Target, a protein chain annotated as RNA signal recognition particle 4.5S RNA, from Pseudomonadota and possibly one domain of it: MSYVWGFLVAVPEENKAAYIESAGKSWPLFRDYGATAHWECWEEDVPEGEVTSFPMAVKREPGEKVVFSWVVFPDKATATRCHESFGNDRRWDDLSMPFDGKRMVYGYFDQVFAQTA
Starting binder, an 88-residue minibinder and the first template: LEDGPLWFMIRTSADRLKEKGVVVSEKEKEAVVKAALKVEDDDDEALDRIEEAFVKRAAPDGDPDVIDIARNFMRFARRFRKKVKREQ

The two are predicted to dock like this:
Amino acid sequence: MSYVWGFLVAVPEENKAAYIESAGKSWPLFRDYGATAHWECWEEDVPEGEVTSFPMAVKREPGEKVVFSWVVFPDKATATRCHESFGNDRRWDDLSMPFDGKRMVYGYFDQVFAQTA
Amino acid sequence: LEDGPLWFMIRTSADRLKEKGVVVSEKEKEAVVKAALKVEDDDDEALDRIEEAFVKRAAPDGDPDVIDIARNFMRFARRFRKKVKREQ
């Protein structure tokens, strides 16, 4: 059963290019540790909401856009080894995260349904 | 900037300590990192003292699983200090 590393972040719009560049630099690292897919989705039309919303979840501030992201691993053991590599592989240390990491939402999910066309 | 994968690893290490019953508050995370940042560049012994104090606080009964997580927390905090100093 695939295992998903999910993220929501609020990225200043002026940092979009830097964000995409950093995502591109991170992919070889994720792949080396067994990731099978990496998606980064930039806010296009996201409702503000009343009870809850993507903007509320990340405490988006003026000038920021929500990014909805995930990394797919074949199983939990692989994802765990990738997470542990952050402490052992110095290549992670130099990646840029051009957003407020304190407001980043993260979690780990079992992929309970998937279909692709 | 000062936020990045190293701060994320500090967060995840604290989350893992909480799973073991050891709560590291936001104030405590910031205090430990701030203390490390104040240490002179070539004073590794002071950094070691900060680390041992944190490990002893986190694992007073010497649980090796808790010790490992606490040492990882400190490893990321010390790397964060190194990155901040390099960027200055």

The structures and the binding outcomes here are all computed from models of the two chains together; none is a measurement. Each step edits the current template, and an edit is carried forward only when the template is replaced.

The site on the target mixes greasy, aromatic and charged residues. F7 and Y106 lie in strands, H83, F86, G87 and R90 in helices, and M97, D100 and M104 in loops. The binder meets it with two helices. On helix 1, P5 packs against F86 and M97, F8 sits among F7, M104 and Y106, and M9 covers H83 and F86. Nearby, R11, T12 and D15 make hydrogen bonds. On helix 4, R75, F76 and R79 gather around G87, with R79 and K82 close to the like-charged R90. In the loop before helix 1, the binder's D3 lies near the target's D100, also a like charge.

Step 1 tries D15->N + R75->N. Predicted affinity is lower, and the template stays. In the template, D15 hydrogen-bonds to Y106 and R75 to the backbone of G87. The edited complex has no reliable modelled placement, so its new contacts can't be read. Both edits remove a charge, which may weaken these polar contacts, but the pair doesn't show which edit matters.

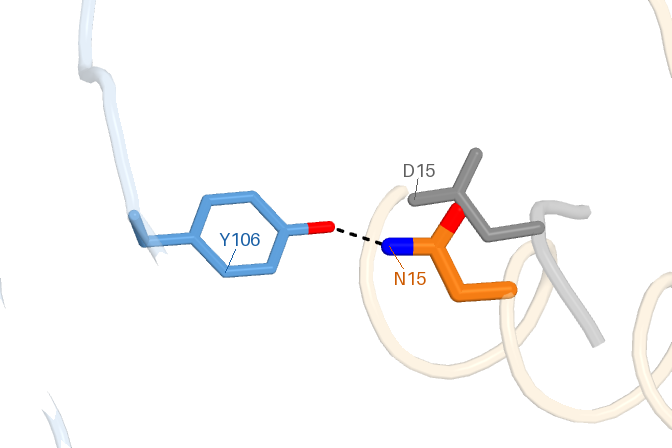
Close-up of D15->N, old side chain gray and new one orange, with the target's Y106 in blue. Here and below, any dashes link polar atoms that lie close in one sampled model; the text follows the consensus of the predictions, so the two can differ.

Step 2 tries F8->D + R79->I. The pair is expected to hurt binding, so the template is kept. F8 packs on F7, M104 and Y106, while R79 hydrogen-bonds to the backbone of G87. Again the model finds no trustworthy placement. A likely reason is that D8 would put a negative charge among greasy and aromatic residues, though R79->I may contribute.

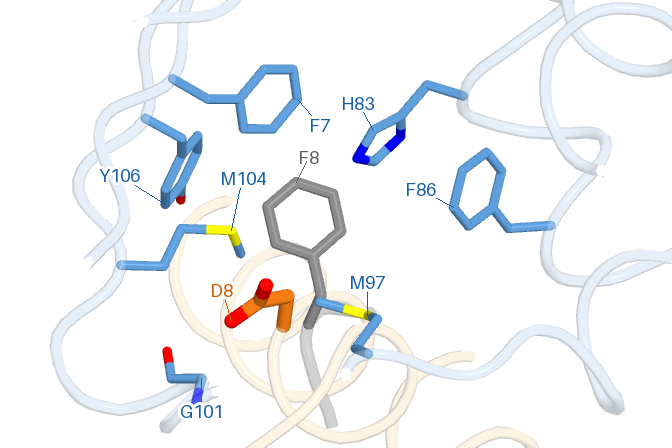
Close-up of F8->D, laid onto the earlier design's pose, with target residues F7, H83, F86, M97, G101, M104 and Y106.

Step 3 tries R11->K + F76->L. Predicted affinity is about the same, and the template doesn't change. R11 loses its hydrogen bonds to the backbone of G101 and M104, and K11 only grazes Y106. L76 still packs on F86 and G87, as F76 did, and N72 gains a hydrogen bond to the backbone of G87. Perhaps these gains and losses roughly cancel.

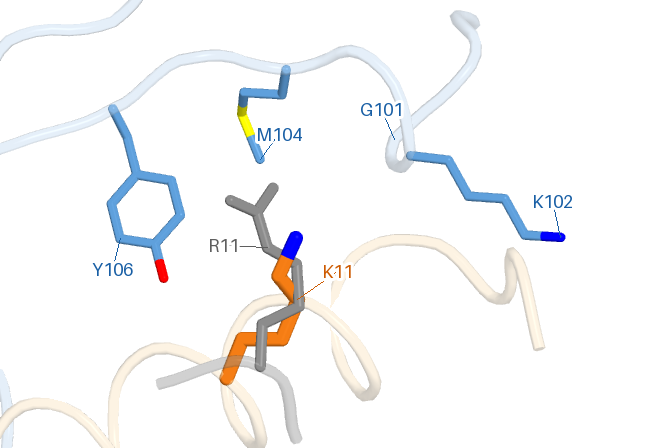
Close-up of R11->K, with target residues G101, K102, M104 and Y106.

Step 4 tries E2->K + P5->L. Predicted affinity is higher, and the edited design becomes the template. K2 now forms a backbone-to-backbone hydrogen bond with F99, where E2 had no lasting contact. L5 packs on L95 and M97, where P5 packed on F86 and M97. G4 gains backbone pairings with M97 and F99, and D3 bonds to the backbone of M97 and is no longer crowded against D100. Swapping a negative for a positive charge near D100 may help, but the two edits aren't separated.

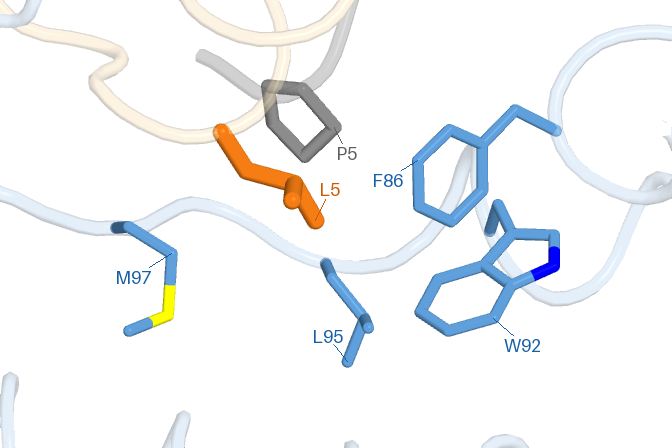
Close-up of P5->L, with target residues F86, W92, L95 and M97.

Step 5 tries T12->I + K83->L. This is expected to reduce affinity, and the template remains. T12 hydrogen-bonds to H83 and packs on H83 and Y106; I12 keeps only Y106. K83 bonds to the backbone of D93 and L95, and L83 touches nothing lasting. Both new side chains are greasy and can't form hydrogen bonds, which plausibly explains the loss.

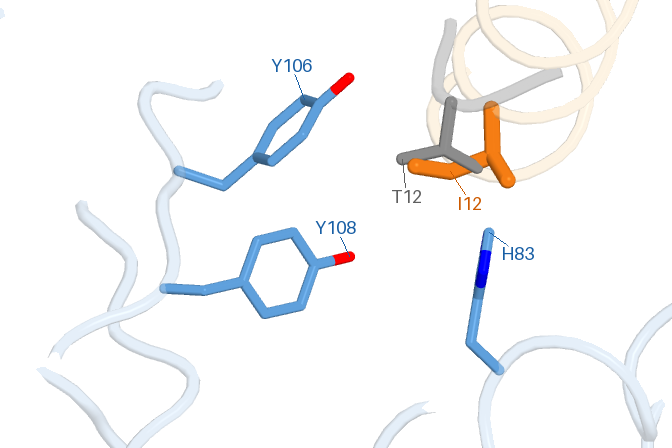
Close-up of T12->I, with target residues H83, Y106 and Y108.

Step 6 tries F8->K + R16->H. Predicted affinity is far lower, and the template is retained. F8 now packs on F7, F86, M104 and Y106, and R16 packs on H83. The edited pair has no dependable modelled pose. Lysine's charge is probably a poor match for the greasy surroundings of position 8, though R16->H can't be excluded as a cause.

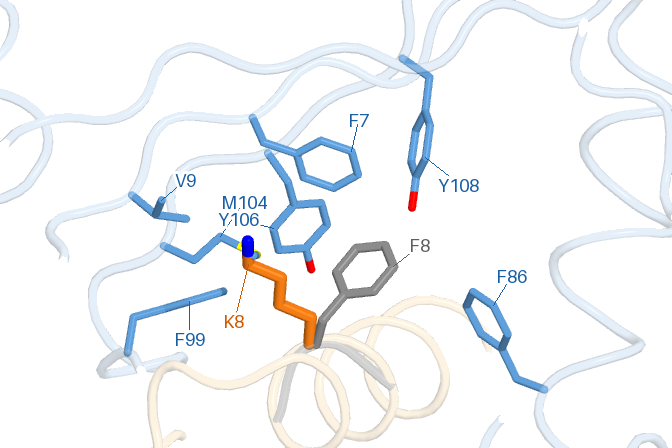
Close-up of F8->K, laid onto the earlier design's pose, with target residues F7, V9, F86, F99, M104, Y106 and Y108.

Step 7 tries F8->W + R75->T. The predicted outcome is nearly unchanged, so the template stands. W8 keeps all of F8's packing and adds W5. R75 made only slight contact with G87, and T75 makes none that lasts. Elsewhere, L5 gains F86, while D3 loses its bond to the backbone of M97. Tryptophan is also large and aromatic, which may be why position 8 accepts it here.

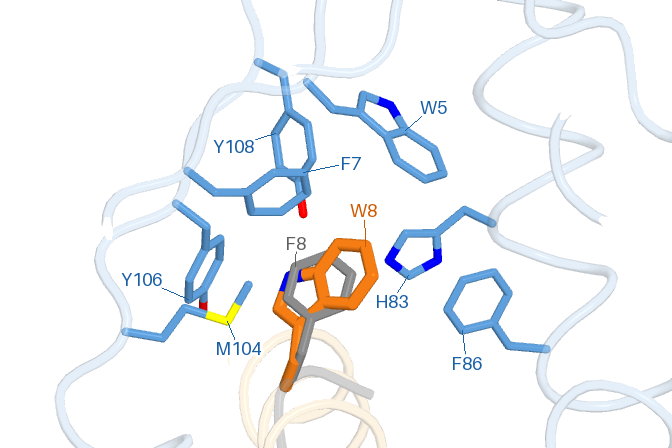
Close-up of F8->W, with target residues W5, F7, H83, F86, M104, Y106 and Y108.

Step 8 tries L5->M + R11->Y. Predicted affinity barely moves, and the template is not replaced. M5 keeps L95 and M97 and adds W92. Y11 gives up R11's hydrogen bonds to the backbone of G101 and M104 but packs on K102, M104 and Y106. Methionine is greasy like leucine, so the similar packing at position 5 is unsurprising.

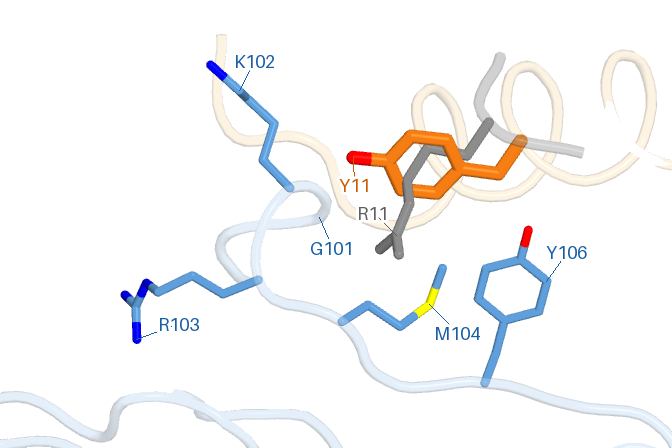
Close-up of R11->Y, with target residues G101, K102, R103, M104 and Y106.

Step 9 tries R11->S + R79->K. Neither help nor harm is expected, and the template carries on. S11 loses the same backbone hydrogen bonds but still packs on Y106. K79 preserves R79's packing and salt bridge with D93, probably because it keeps the positive charge.

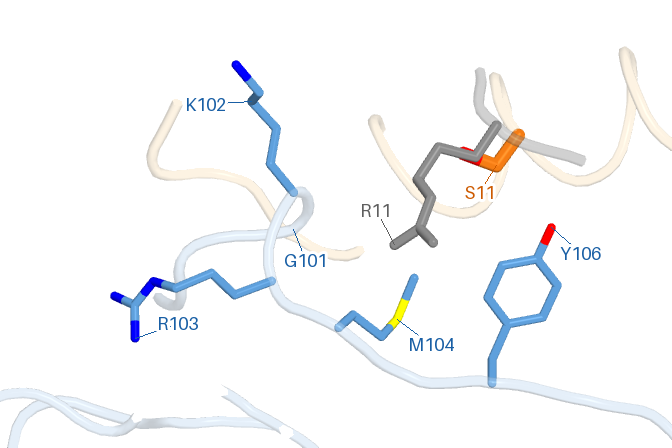
Close-up of R11->S, with target residues G101, K102, R103, M104 and Y106.

Step 10 tries R11->L + T12->S. The pair is expected to enhance affinity greatly, and it becomes the template. L11 drops R11's hydrogen bonds but keeps packing on Y106. S12 still packs on H83, without T12's hydrogen bond or its contact with Y106. Meanwhile D15 gains a hydrogen bond and packing with Y108, and E19 gains a salt bridge with K76. A greasy L11 may suit Y106, but the direct contacts alone don't explain so large a gain, and neither edit can be given the credit.

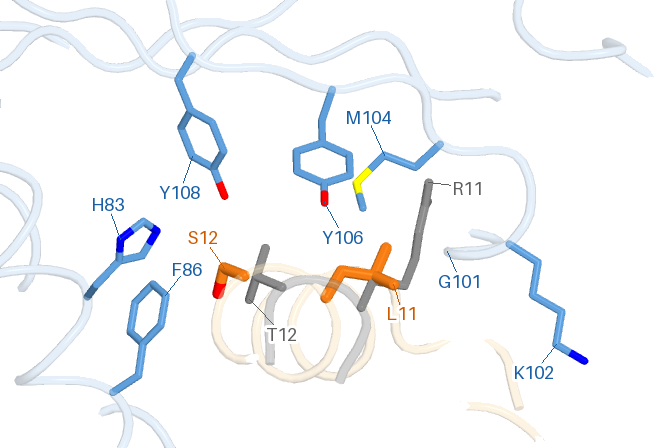
Close-up of R11->L and T12->S, with target residues H83, F86, G101, K102, M104, Y106 and Y108.

Step 11 tries L5->G + L11->M. Predicted affinity is far lower, and the template holds. L5 packs on L95 and M97, whereas G5 only brushes M97 and F99. M11 keeps L11's packing on Y106. Glycine has no side chain to fill the space, a plausible cause, though M11 may also play a part.

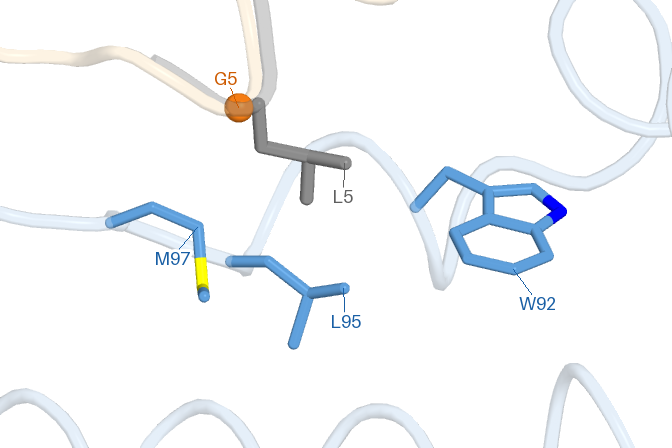
Close-up of L5->G, with target residues W92, L95 and M97.

Step 12 tries W7->S + F76->M. The result is expected to hurt, and the template is unchanged. W7 packs on G101 and K102; S7 reaches only G101. F76 packs on F86 and G87; M76 keeps only F86. Serine is much smaller than tryptophan and probably covers less of the target, but the pair leaves the blame shared.

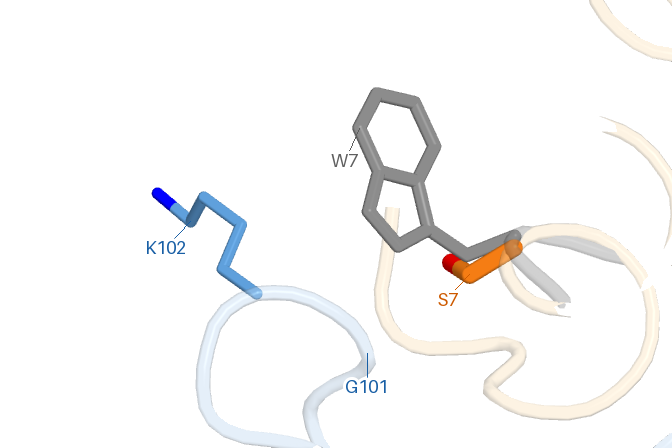
Close-up of W7->S, with target residues G101 and K102.

Step 13 tries G4->W + L11->M. A large drop in affinity is predicted, so the template survives. G4 pairs through its backbone with M97 and F99. W4 packs on F7, M97, F99 and M104 but loses that pairing, while M11 still packs on Y106. Tryptophan's bulk may be what disturbs the close backbone contact.

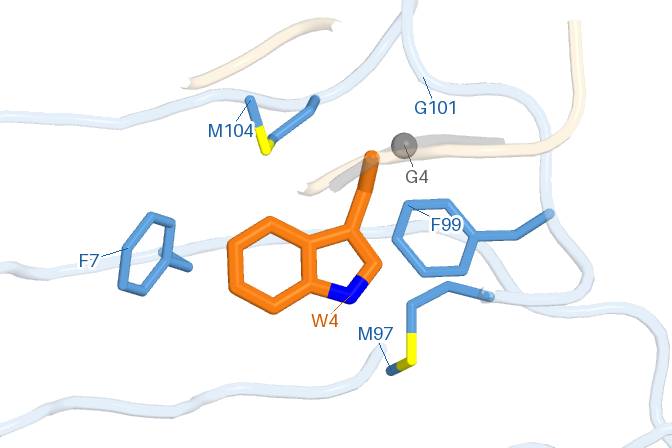
Close-up of G4->W, with target residues F7, M97, F99, G101 and M104.

Step 14 tries F8->Y + M9->W. This is expected to reduce affinity greatly, and the template is kept. Y8 loses F8's packing on W5 but adds a hydrogen bond to Y108. W9 packs on F86 and W92, just as M9 did. D15 loses its contacts with Y108, and E19 its salt bridge with K76. Tyrosine's added polar group may fit poorly among greasy neighbours.

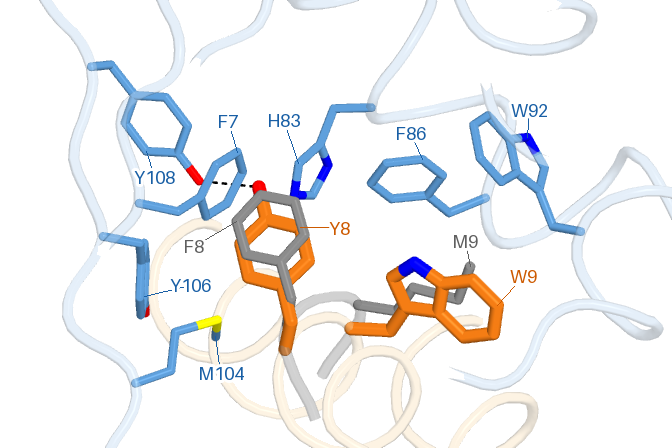
Close-up of F8->Y and M9->W, with target residues F7, H83, F86, W92, M104, Y106 and Y108.

Step 15 tries F8->Y + R79->I. Predicted affinity falls far below the template, which remains in place. Y8 gains hydrogen bonds to W5 and H83 but no longer packs on F7. R79 has a salt bridge with D93 and hydrogen bonds to the backbone of D93 and L95; I79 hardly meets D93. Isoleucine has no charge to hold that salt bridge, a likely part of the loss.

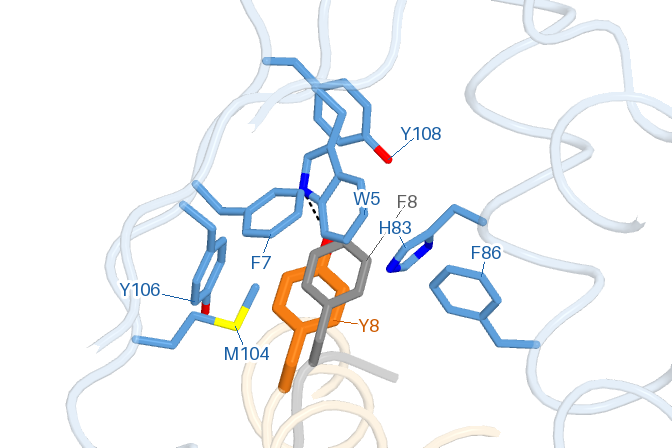
Close-up of F8->Y, with target residues W5, F7, H83, F86, M104, Y106 and Y108.

Step 16 tries S12->R + D15->A. The pair is expected to hurt badly, and the template persists. R12 packs on H83, as S12 did. D15 hydrogen-bonds to and packs on both Y106 and Y108, while A15 has no lasting contact. Alanine's side chain can't hydrogen-bond, which probably matters, although R12 arrives at the same time.

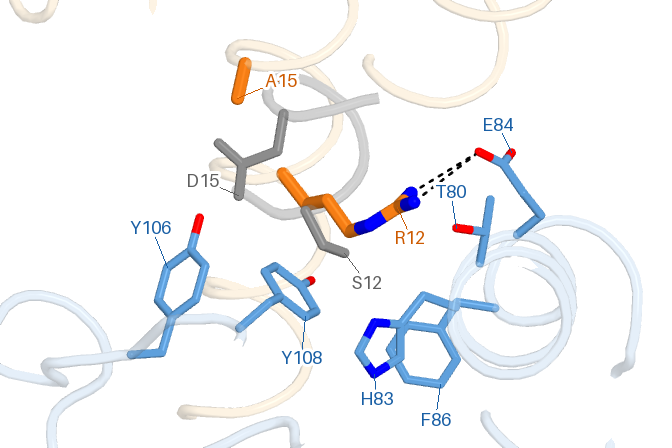
Close-up of S12->R and D15->A, with target residues T80, H83, E84, F86, Y106 and Y108.

Step 17 tries D15->H + E19->Q. Predicted affinity is lower, and the template stays put. H15 packs on Y108 but loses the hydrogen bonds to Y106 and Y108. E19's salt bridge with K76 disappears, and Q19 makes no lasting contact. Glutamine is neutral, so it can't replace that charge pairing.

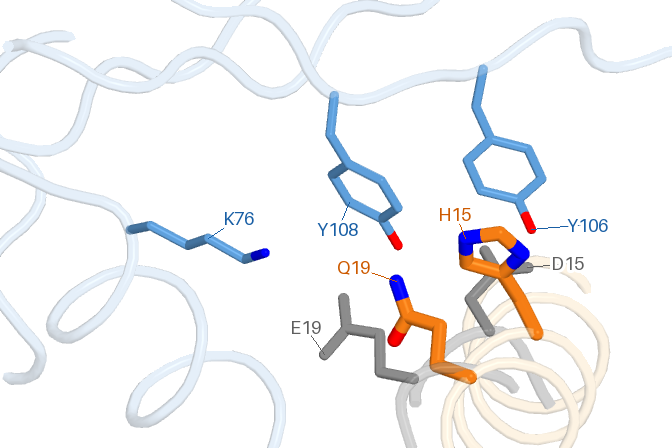
Close-up of D15->H and E19->Q, with target residues K76, Y106 and Y108.

Step 18 tries F8->V + L11->F. A much lower affinity is predicted, and the template is not changed. F8 packs on W5, F7, F86, M104 and Y106; V8 keeps only W5 and M104. F11 holds Y106 and adds M104. Valine is smaller and has no ring, so it probably leaves the pocket underfilled.

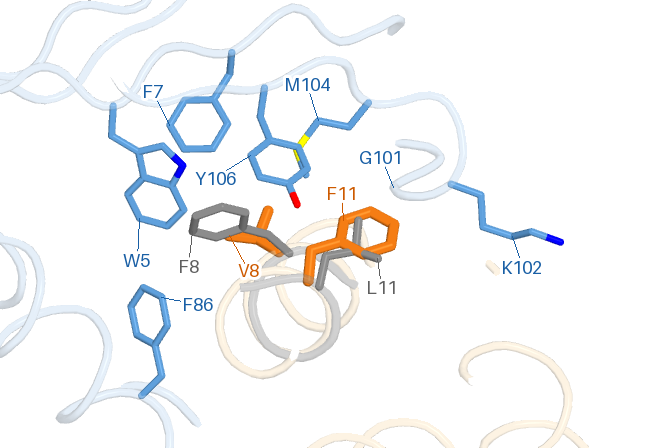
Close-up of F8->V and L11->F, with target residues W5, F7, F86, G101, K102, M104 and Y106.

Step 19 tries S13->T + A36->L. The pair is expected to help, and it becomes the template. T13 lightly touches H83, where S13 made no lasting contact. Position 36, on helix 2, has no lasting target contact before or after. Around them, K2 gains backbone pairing with G101, D3 a hydrogen bond to S96 and L5 packing on F86, while G4 loses its pairing with F99. These small shifts don't clearly explain the gain.

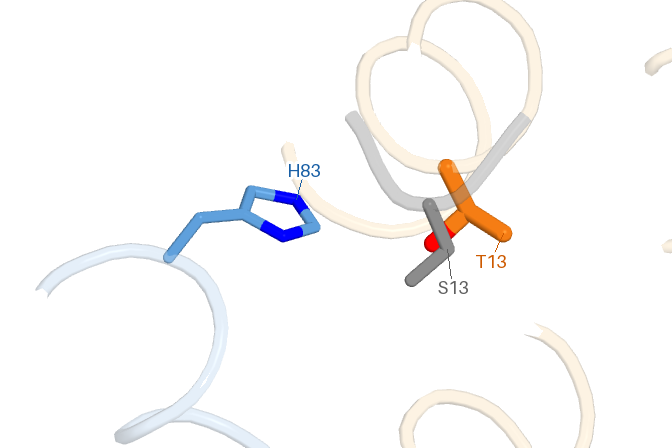
Close-up of S13->T, with the target's H83.

The template after step 19 is the best design overall, with predicted affinity far higher than the start's. It carries E2->K, P5->L, R11->L, T12->S, S13->T and A36->L.

Final binder: LKDGLLWFMILSTADRLKEKGVVVSEKEKEAVVKALLKVEDDDDEALDRIEEAFVKRAAPDGDPDVIDIARNFMRFARRFRKKVKREQ

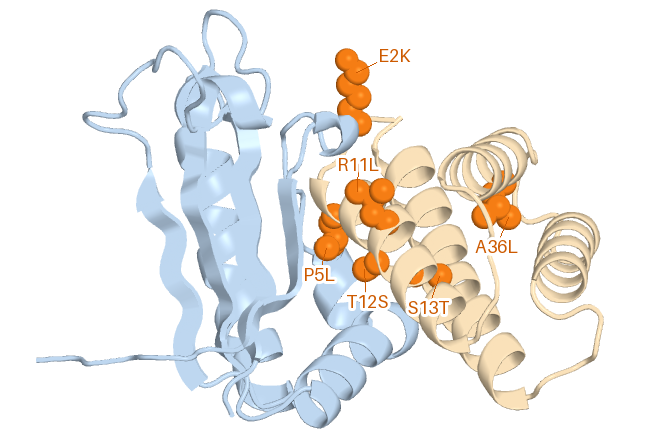
The whole final complex, target pale blue and binder pale orange, with side chains that differ from the start shown as orange spheres.

What does this target want from a binder? The predictions favor a greasy, aromatic core on helix 1, framed by well-placed charges. Position 8 is central: it wants F, and W was tolerated in an earlier template. D, K, V and Y all appear in losing pairs there, so avoid charge, small size and probably an added hydroxyl. Position 5 wants a greasy side chain such as L, with M tolerated earlier, and glycine looks risky. Position 4 is best left as glycine, whose backbone pairs with M97. W7 covers G101 and K102 and is worth keeping.

Position 11 is forgiving. K, Y and S change little, and L belongs to the most favorable pair, while M and F appear only in losing pairs whose partners may be to blame. At position 12, small, polar S or T suits H83 better than I or R seems to. D15 should stay acidic to face Y106 and Y108, since N, A and H all come in losing pairs, and E19 should stay negative to meet K76.

On helix 4, position 79 wants a positive charge for D93: K holds where I twice falls in losing pairs. K83 is best kept for its hydrogen bond to the backbone of L95. Position 76 wants a greasy side chain against F86; L is tolerated, while M is unresolved. Extra positive charge near R90 is best avoided on general grounds, though no step tests it alone. Since every step changes two residues at once, these remain preferences to test one edit at a time.